# Substitutions in a minibinder against Vibrio vulnificus YebE

A methionine flanked by isoleucines marked the middle of the binding site on the target, protein YebE from Vibrio vulnificus. Around it lay a largely helical, nonpolar surface with acidic residues at its edges. The starting design, a 73-residue minibinder, met this surface with a long helix and part of a four-stranded sheet.

Target sequence: MAYKVYNDWQGTQPNTGVTEAYNPQDNHHSVLIIKAMIAMAKADGHIDQQEMAQIEQALSEMNADEQVRQLVQQELQKPLDPTDIAKLATSPQQASEIYLASLIIADEQSFMEKAYLQELAKQLQLAPEVIEQLEQQLR

Starting binder sequence: QHLREQLFALAALLIELTAEKKKAISVEIEEDEDGNLIVYIYTKDYIRVIIFYFDENGNLHFRPFQEKKPKKQ

Every structure and binding effect described here was predicted by computation, and none was measured. Each variant was made from, and compared with, the best design so far, called the template. All substitutions were in the binder.

1. Asn59Arg changed a residue on the binder's fourth strand that had rested against target His29. The variant was predicted to bind better and became the template. Arginine kept that contact and formed a salt bridge with target Asp26, so its length and positive charge probably suited this acidic edge.

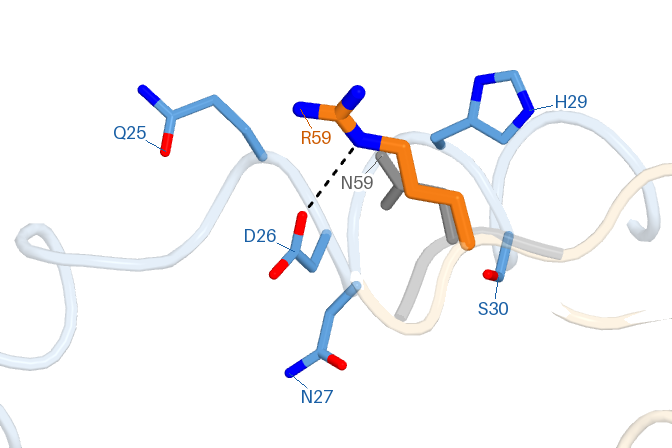
Asn59Arg near target Asp26 and His29, with the old side chain gray, the new one orange and target residues blue. The close-ups each come from a single predicted structure, whose polar contacts are dashed; the description keeps to bonds found in a majority of the models.

2. Lys21Arg/Asn57Lys altered a helix lysine that paired with target Glu51 and a loop asparagine that grazed target Asp26. The calculation favored the pair, and both were carried forward. Arg21 bridged target Asp44 as well as Glu51 and hydrogen-bonded to the backbone of Ala41, while Lys57 remained marginal. Arginine's broad guanidinium group, able to serve several acceptors at once, was the likelier contributor, although it was not tested alone.

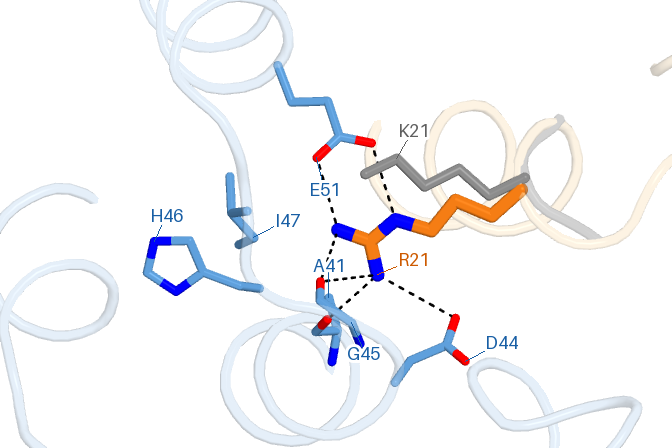
Lys21Arg near target Ala41, Asp44 and Glu51, with the old binder laid onto the new pose.

3. Arg59Met/Phe65Gln replaced the arginine lying against target Asp26 and His29 and a phenylalanine touching target Val5. A large predicted loss followed. The binder shifted, and Gln65 found no lasting partner. Met59 still reached both target residues, suggesting that contact without charge was insufficient, but the missing aromatic ring may also have mattered.

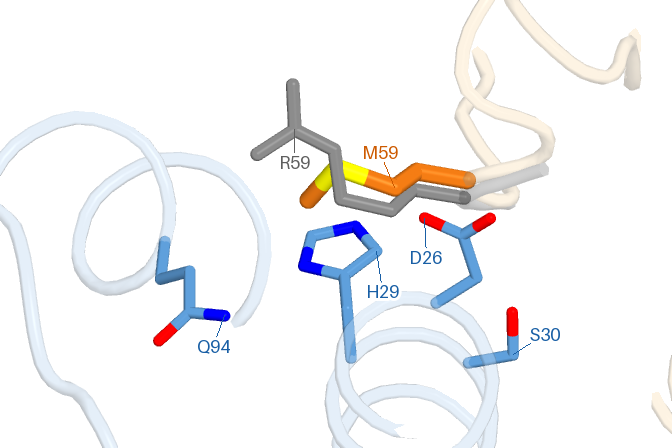
Arg59Met near target Asp26 and His29.

4. In Lys22Asp/Arg48Met, the helix lysine had paired with target Glu113 and bonded to the backbone of Ile105. The third-strand arginine had paired with target Asp107 and bonded to the backbone of Leu138. This variant was predicted to bind far worse. Asp22 made no steady contact, and Met48 only leaned on Leu138. Removing two positive charges and adding a negative one probably suited this acidic region poorly.

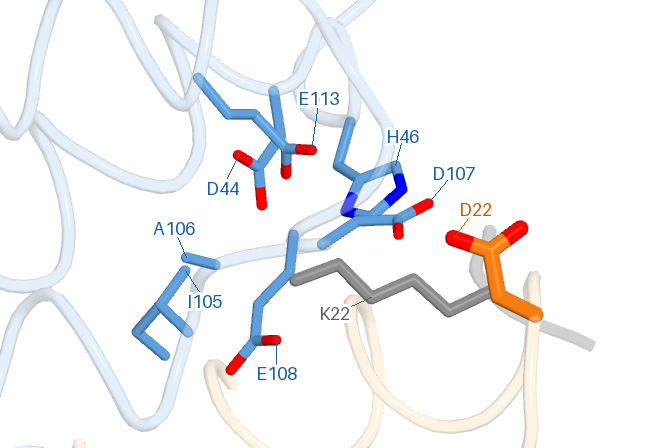
Lys22Asp near target Ile105, Asp107 and Glu113.

5. Asp32Met changed a first-strand residue with no steady target contact. It was strongly disfavored by the calculation. Methionine also stayed clear of the target, while binder Ile15 lost target Met37 and binder Leu60 lost target Ile33. The effect appeared indirect, and contacts at position 32 did not explain it.

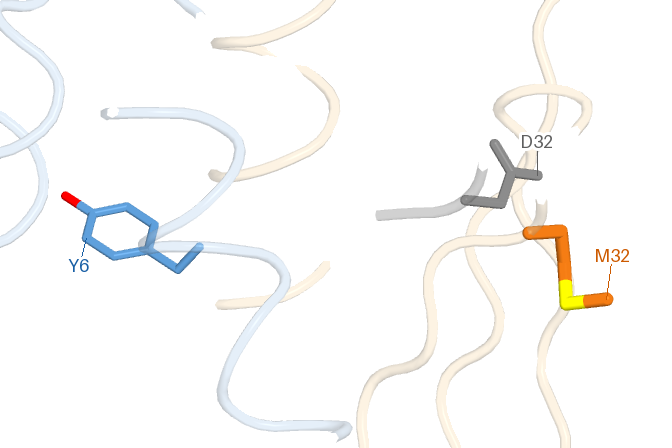
Asp32Met with target Tyr6.

6. His2Tyr/Leu60Pro altered a histidine bonded to the backbone of target Asn63 and a fourth-strand leucine that lay against target Ser30 and Ile33. The leucine's backbone also hydrogen-bonded to target His29 and Ser30. The predicted loss was large, and the binder could not be placed reliably. Proline lacks an amide hydrogen and distorts strands, making it a plausible cause, though Tyr2 could not be excluded.

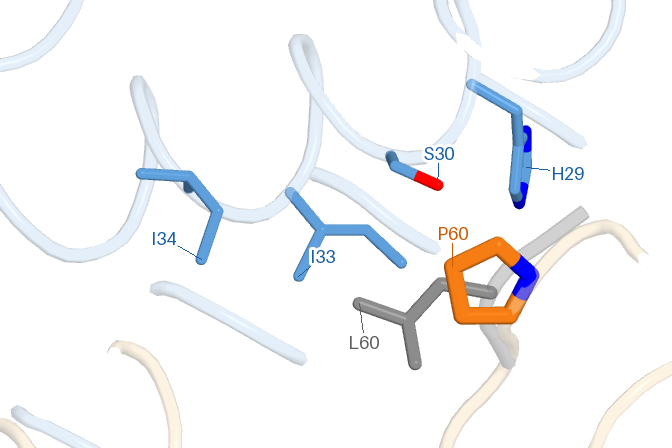
Leu60Pro near target His29, Ser30 and Ile33.

7. Arg48Asn/Ile51Val replaced the arginine that engaged target Asp107 and Leu138, together with a third-strand isoleucine lacking steady target contact. The pair was predicted to destabilize the complex severely. Asn48 only brushed target Gln137, Leu138 and Arg139, and Val51 gained no partner. As with Met48, the salt bridge was gone, consistent with a need for a long, basic side chain.

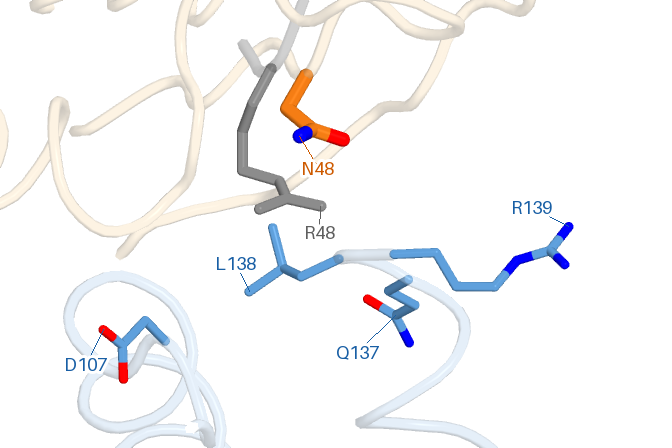
Arg48Asn near target Asp107, Gln137, Leu138 and Arg139.

8. Ala11Val/Tyr53His changed a helix alanine against target Met37 and a third-strand tyrosine against target Trp9. The variant was predicted to bind worse. Val11 still touched Met37, but binder Ile15 no longer did, and His53 lost the tryptophan. Crowding by valine, its weaker preference for helices or the lost aromatic contact could each have contributed.

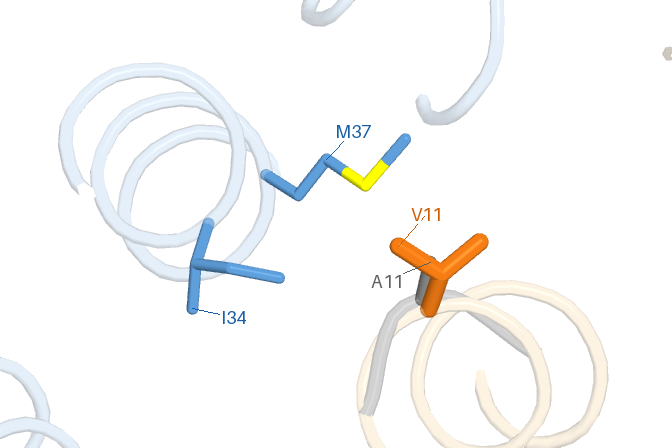
Ala11Val near target Ile34 and Met37.

9. Arg21Asn/Arg59Thr replaced one arginine engaging target Ala41, Asp44 and Glu51 and another lying against target Asp26 and His29. The calculation heavily disfavored the combination. The binder moved, leaving Asn21 touching only target His46 and Thr59 only His29. Short, neutral side chains apparently could not engage either acidic patch.

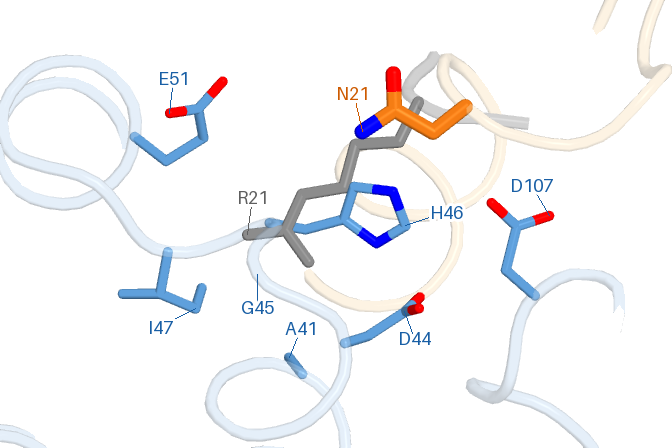
Arg21Asn near target Ala41, Asp44, His46 and Glu51.

10. Leu17Ile/Arg59Asn altered a helix leucine against target Gln54 and Ile55 and returned position 59, beside target Asp26 and His29, to its starting residue. The result was a predicted loss. Ile17 kept the leucine's contacts and added target Glu51, whereas Asn59 no longer reached Asp26. Because this reversed the gain of variant 1, position 59 was the likelier cause.

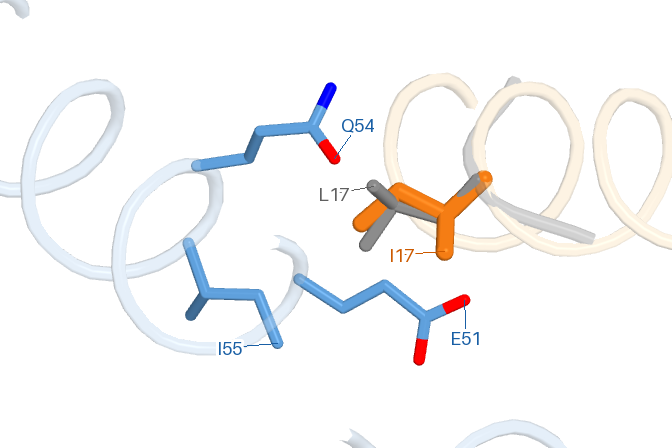
Leu17Ile near target Glu51, Gln54 and Ile55.

11. In Leu7Tyr/His61Glu, the helix leucine had only skimmed target Ser30 and Ile34. The fourth-strand histidine had touched target His29 and hydrogen-bonded to Glu97. Predicted binding was essentially unchanged. Tyr7 bonded to target Asn27 and rested on Ser30, while Glu61 bonded to His29 but brought a negative charge close to Glu97. The new bonds may have offset that repulsion.

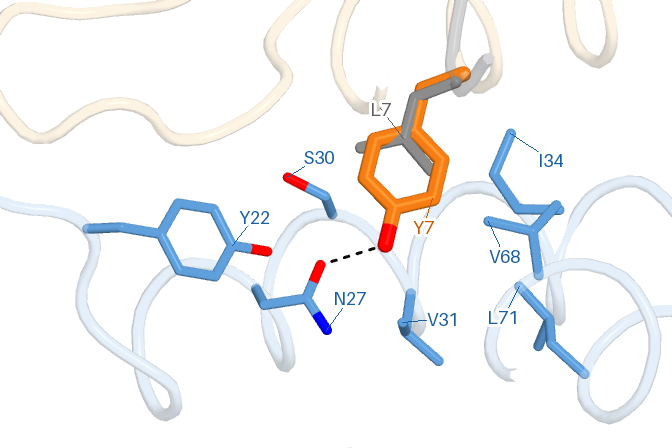
Leu7Tyr near target Asn27, Ser30 and Ile34.

12. Leu14Arg changed a helix residue seated on target Met37 and Ile38. It was predicted to bind much worse, and no dependable arrangement of the complex emerged. Burying a long, charged side chain in the nonpolar centre of the site was probably too costly.

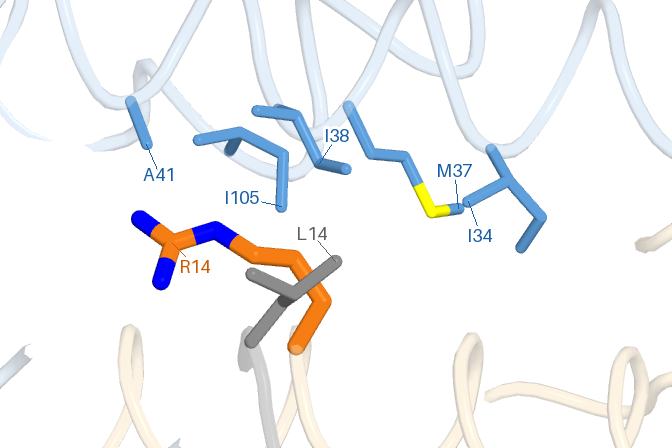
Leu14Arg near target Met37 and Ile38.

13. Arg59Ser/Lys68Val replaced the arginine beside target Asp26 and His29 and a loop lysine without steady target contact. The calculation strongly disfavored this variant. The binder shifted, and Val68 made no lasting contact. Ser59 touched His29 and bonded to the Asp26 backbone, which apparently did not make up for the charge. Every variant that gave up Arg59 fared worse, although each carried a second substitution.

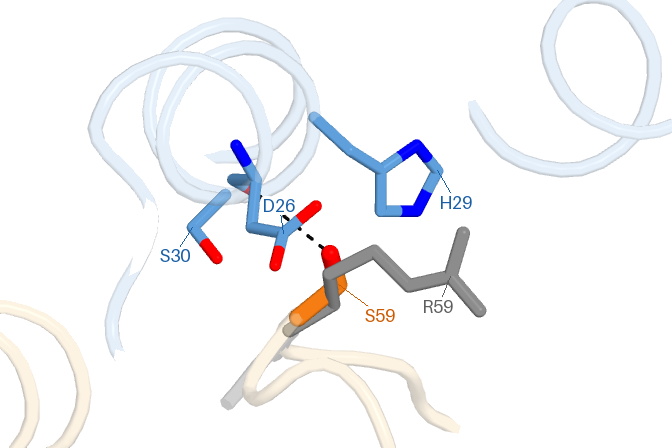
Arg59Ser near target Asp26 and His29.

14. Gln6Asn/Tyr46Asp altered a helix glutamine that hydrogen-bonded to target Asp65 and fitted against Met62, Ala64 and Val68, plus a loop tyrosine at the fringe of target Asp107. The predicted loss was large. Asn6, one methylene shorter, kept only Met62 and Ala64, and Asp46 made no steady contact. Lost reach at position 6 and added negative charge near Asp107 were both plausible reasons.

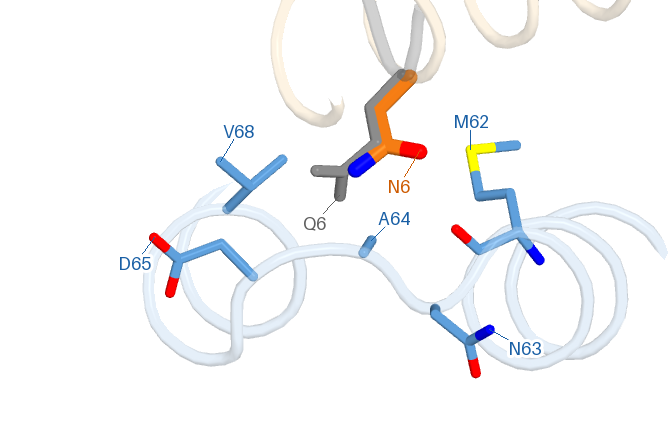
Gln6Asn near target Met62, Ala64, Asp65 and Val68.

15. Leu17Phe/Pro70Tyr changed the leucine against target Gln54 and Ile55 and a loop proline with no steady partner. Together they were predicted to destabilize the complex greatly. Phe17 traded Gln54 for target Glu51, binder Leu13 lost Ile55, and Tyr70 stayed off the target. The phenyl ring may have been too bulky, though an effect of removing the proline remained possible.

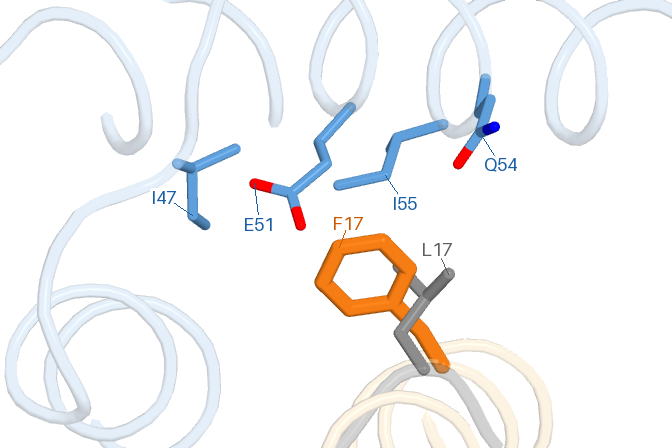
Leu17Phe near target Glu51, Gln54 and Ile55.

16. Asp32Ile changed the first-strand aspartate that had no lasting target contact. The variant was predicted to bind far worse. Isoleucine made no contact either, yet the binder shifted and its Leu60 again lost target Ile33. Since both nonpolar replacements were costly, the aspartate may have supported the binder's own structure, but the contacts gave no direct explanation.

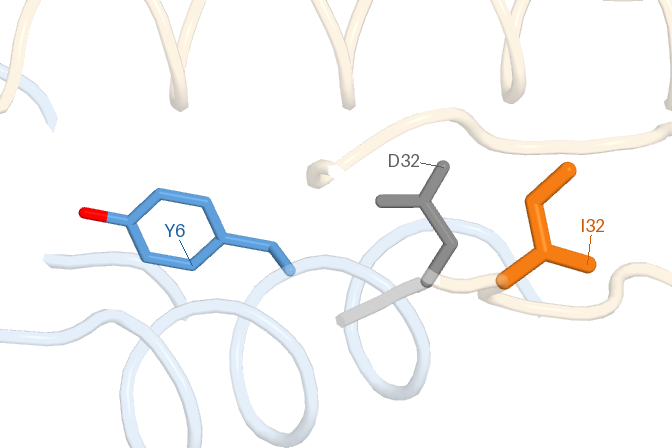
Asp32Ile with target Tyr6.

17. Leu60Asp replaced the leucine that rested on target Ser30 and Ile33 and bonded through its backbone to His29 and Ser30. It brought a large predicted loss. In a shifted complex, Asp60 hydrogen-bonded to His29 and Ser30 and touched target His28, but left Ile33. Polar bonds seemingly could not replace the nonpolar fit of leucine.

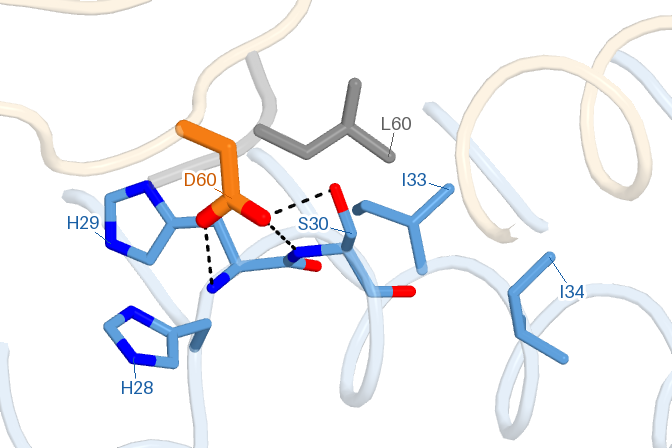
Leu60Asp near target His28, His29, Ser30 and Ile33.

18. Leu17Ile/His61Lys altered the leucine against target Gln54 and Ile55 and the histidine that touched target His29 and bonded to Glu97. The pair was predicted to stabilize the complex and became the new template. Ile17 again added target Glu51, while Lys61 gave up His29 and formed a salt bridge with Glu97. That charge pairing was a plausible source of the gain, although neither substitution was tested alone.

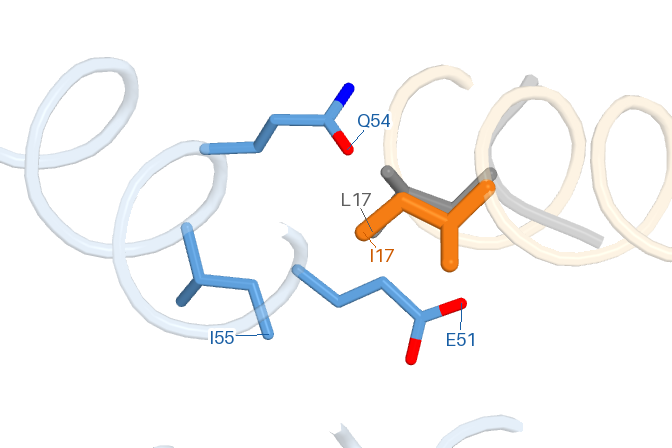
Leu17Ile near target Glu51, Gln54 and Ile55.

19. Glu20His changed a helix residue in glancing contact with target Gln54. The calculation showed no appreciable difference, and the template was retained. Histidine found no steady partner, suggesting that this position contributed little to the interface.

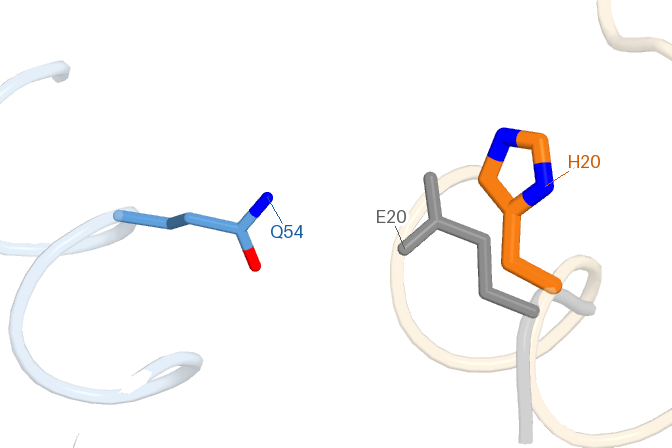
Glu20His near target Gln54.

The best design was variant 18, which carried Leu17Ile/Lys21Arg/Asn57Lys/Arg59/His61Lys relative to the start, with Arg59 coming from Asn59Arg. It was predicted to bind far better than the starting design, and its interface was modelled with confidence.

Final binder sequence: QHLREQLFALAALLIEITAERKKAISVEIEEDEDGNLIVYIYTKDYIRVIIFYFDEKGRLKFRPFQEKKPKKQ

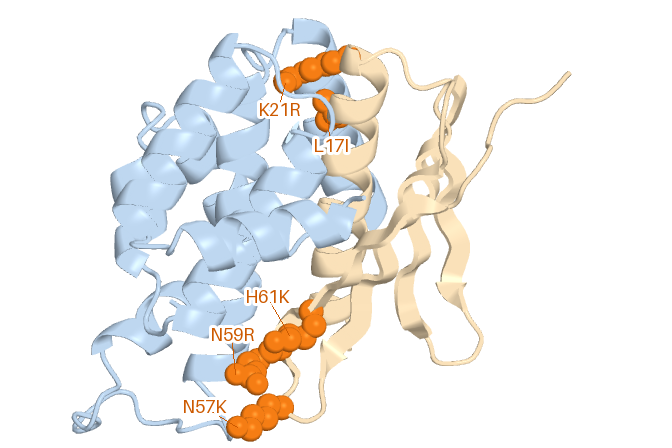
The final complex, with the target pale blue, the binder pale orange and side chains that differ from the start as orange spheres.

Overall, the predictions favored a nonpolar centre bordered by long, basic side chains. At the centre, they favored keeping binder Leu14 on target Met37 and Ile38 and binder Leu60 on target Ile33. An aliphatic residue appeared to suit position 17, beside target Ile55. Binder Leu10 and Phe62 covered further nonpolar surface but were never varied.

At the edges, the favored design placed Arg21 by target Glu51, Lys22 by target Asp44 and Glu113, Arg48 by target Asp107, Arg59 by target Asp26 and Lys61 by target Glu97. Among these, only Arg59 was tested alone, and its salt bridge did not persist in later templates. Binder Gln6 supplied the reach to hydrogen-bond with target Asp65.

The calculation disfavored charge at binder positions 14 and 60 and nonpolar replacements for binder Asp32. On the less direct evidence of paired substitutions, it also argued against proline at position 60, an aromatic ring at 17, shortening Gln6, and neutral or acidic replacements for the basic residues at 21, 22, 48 and 59.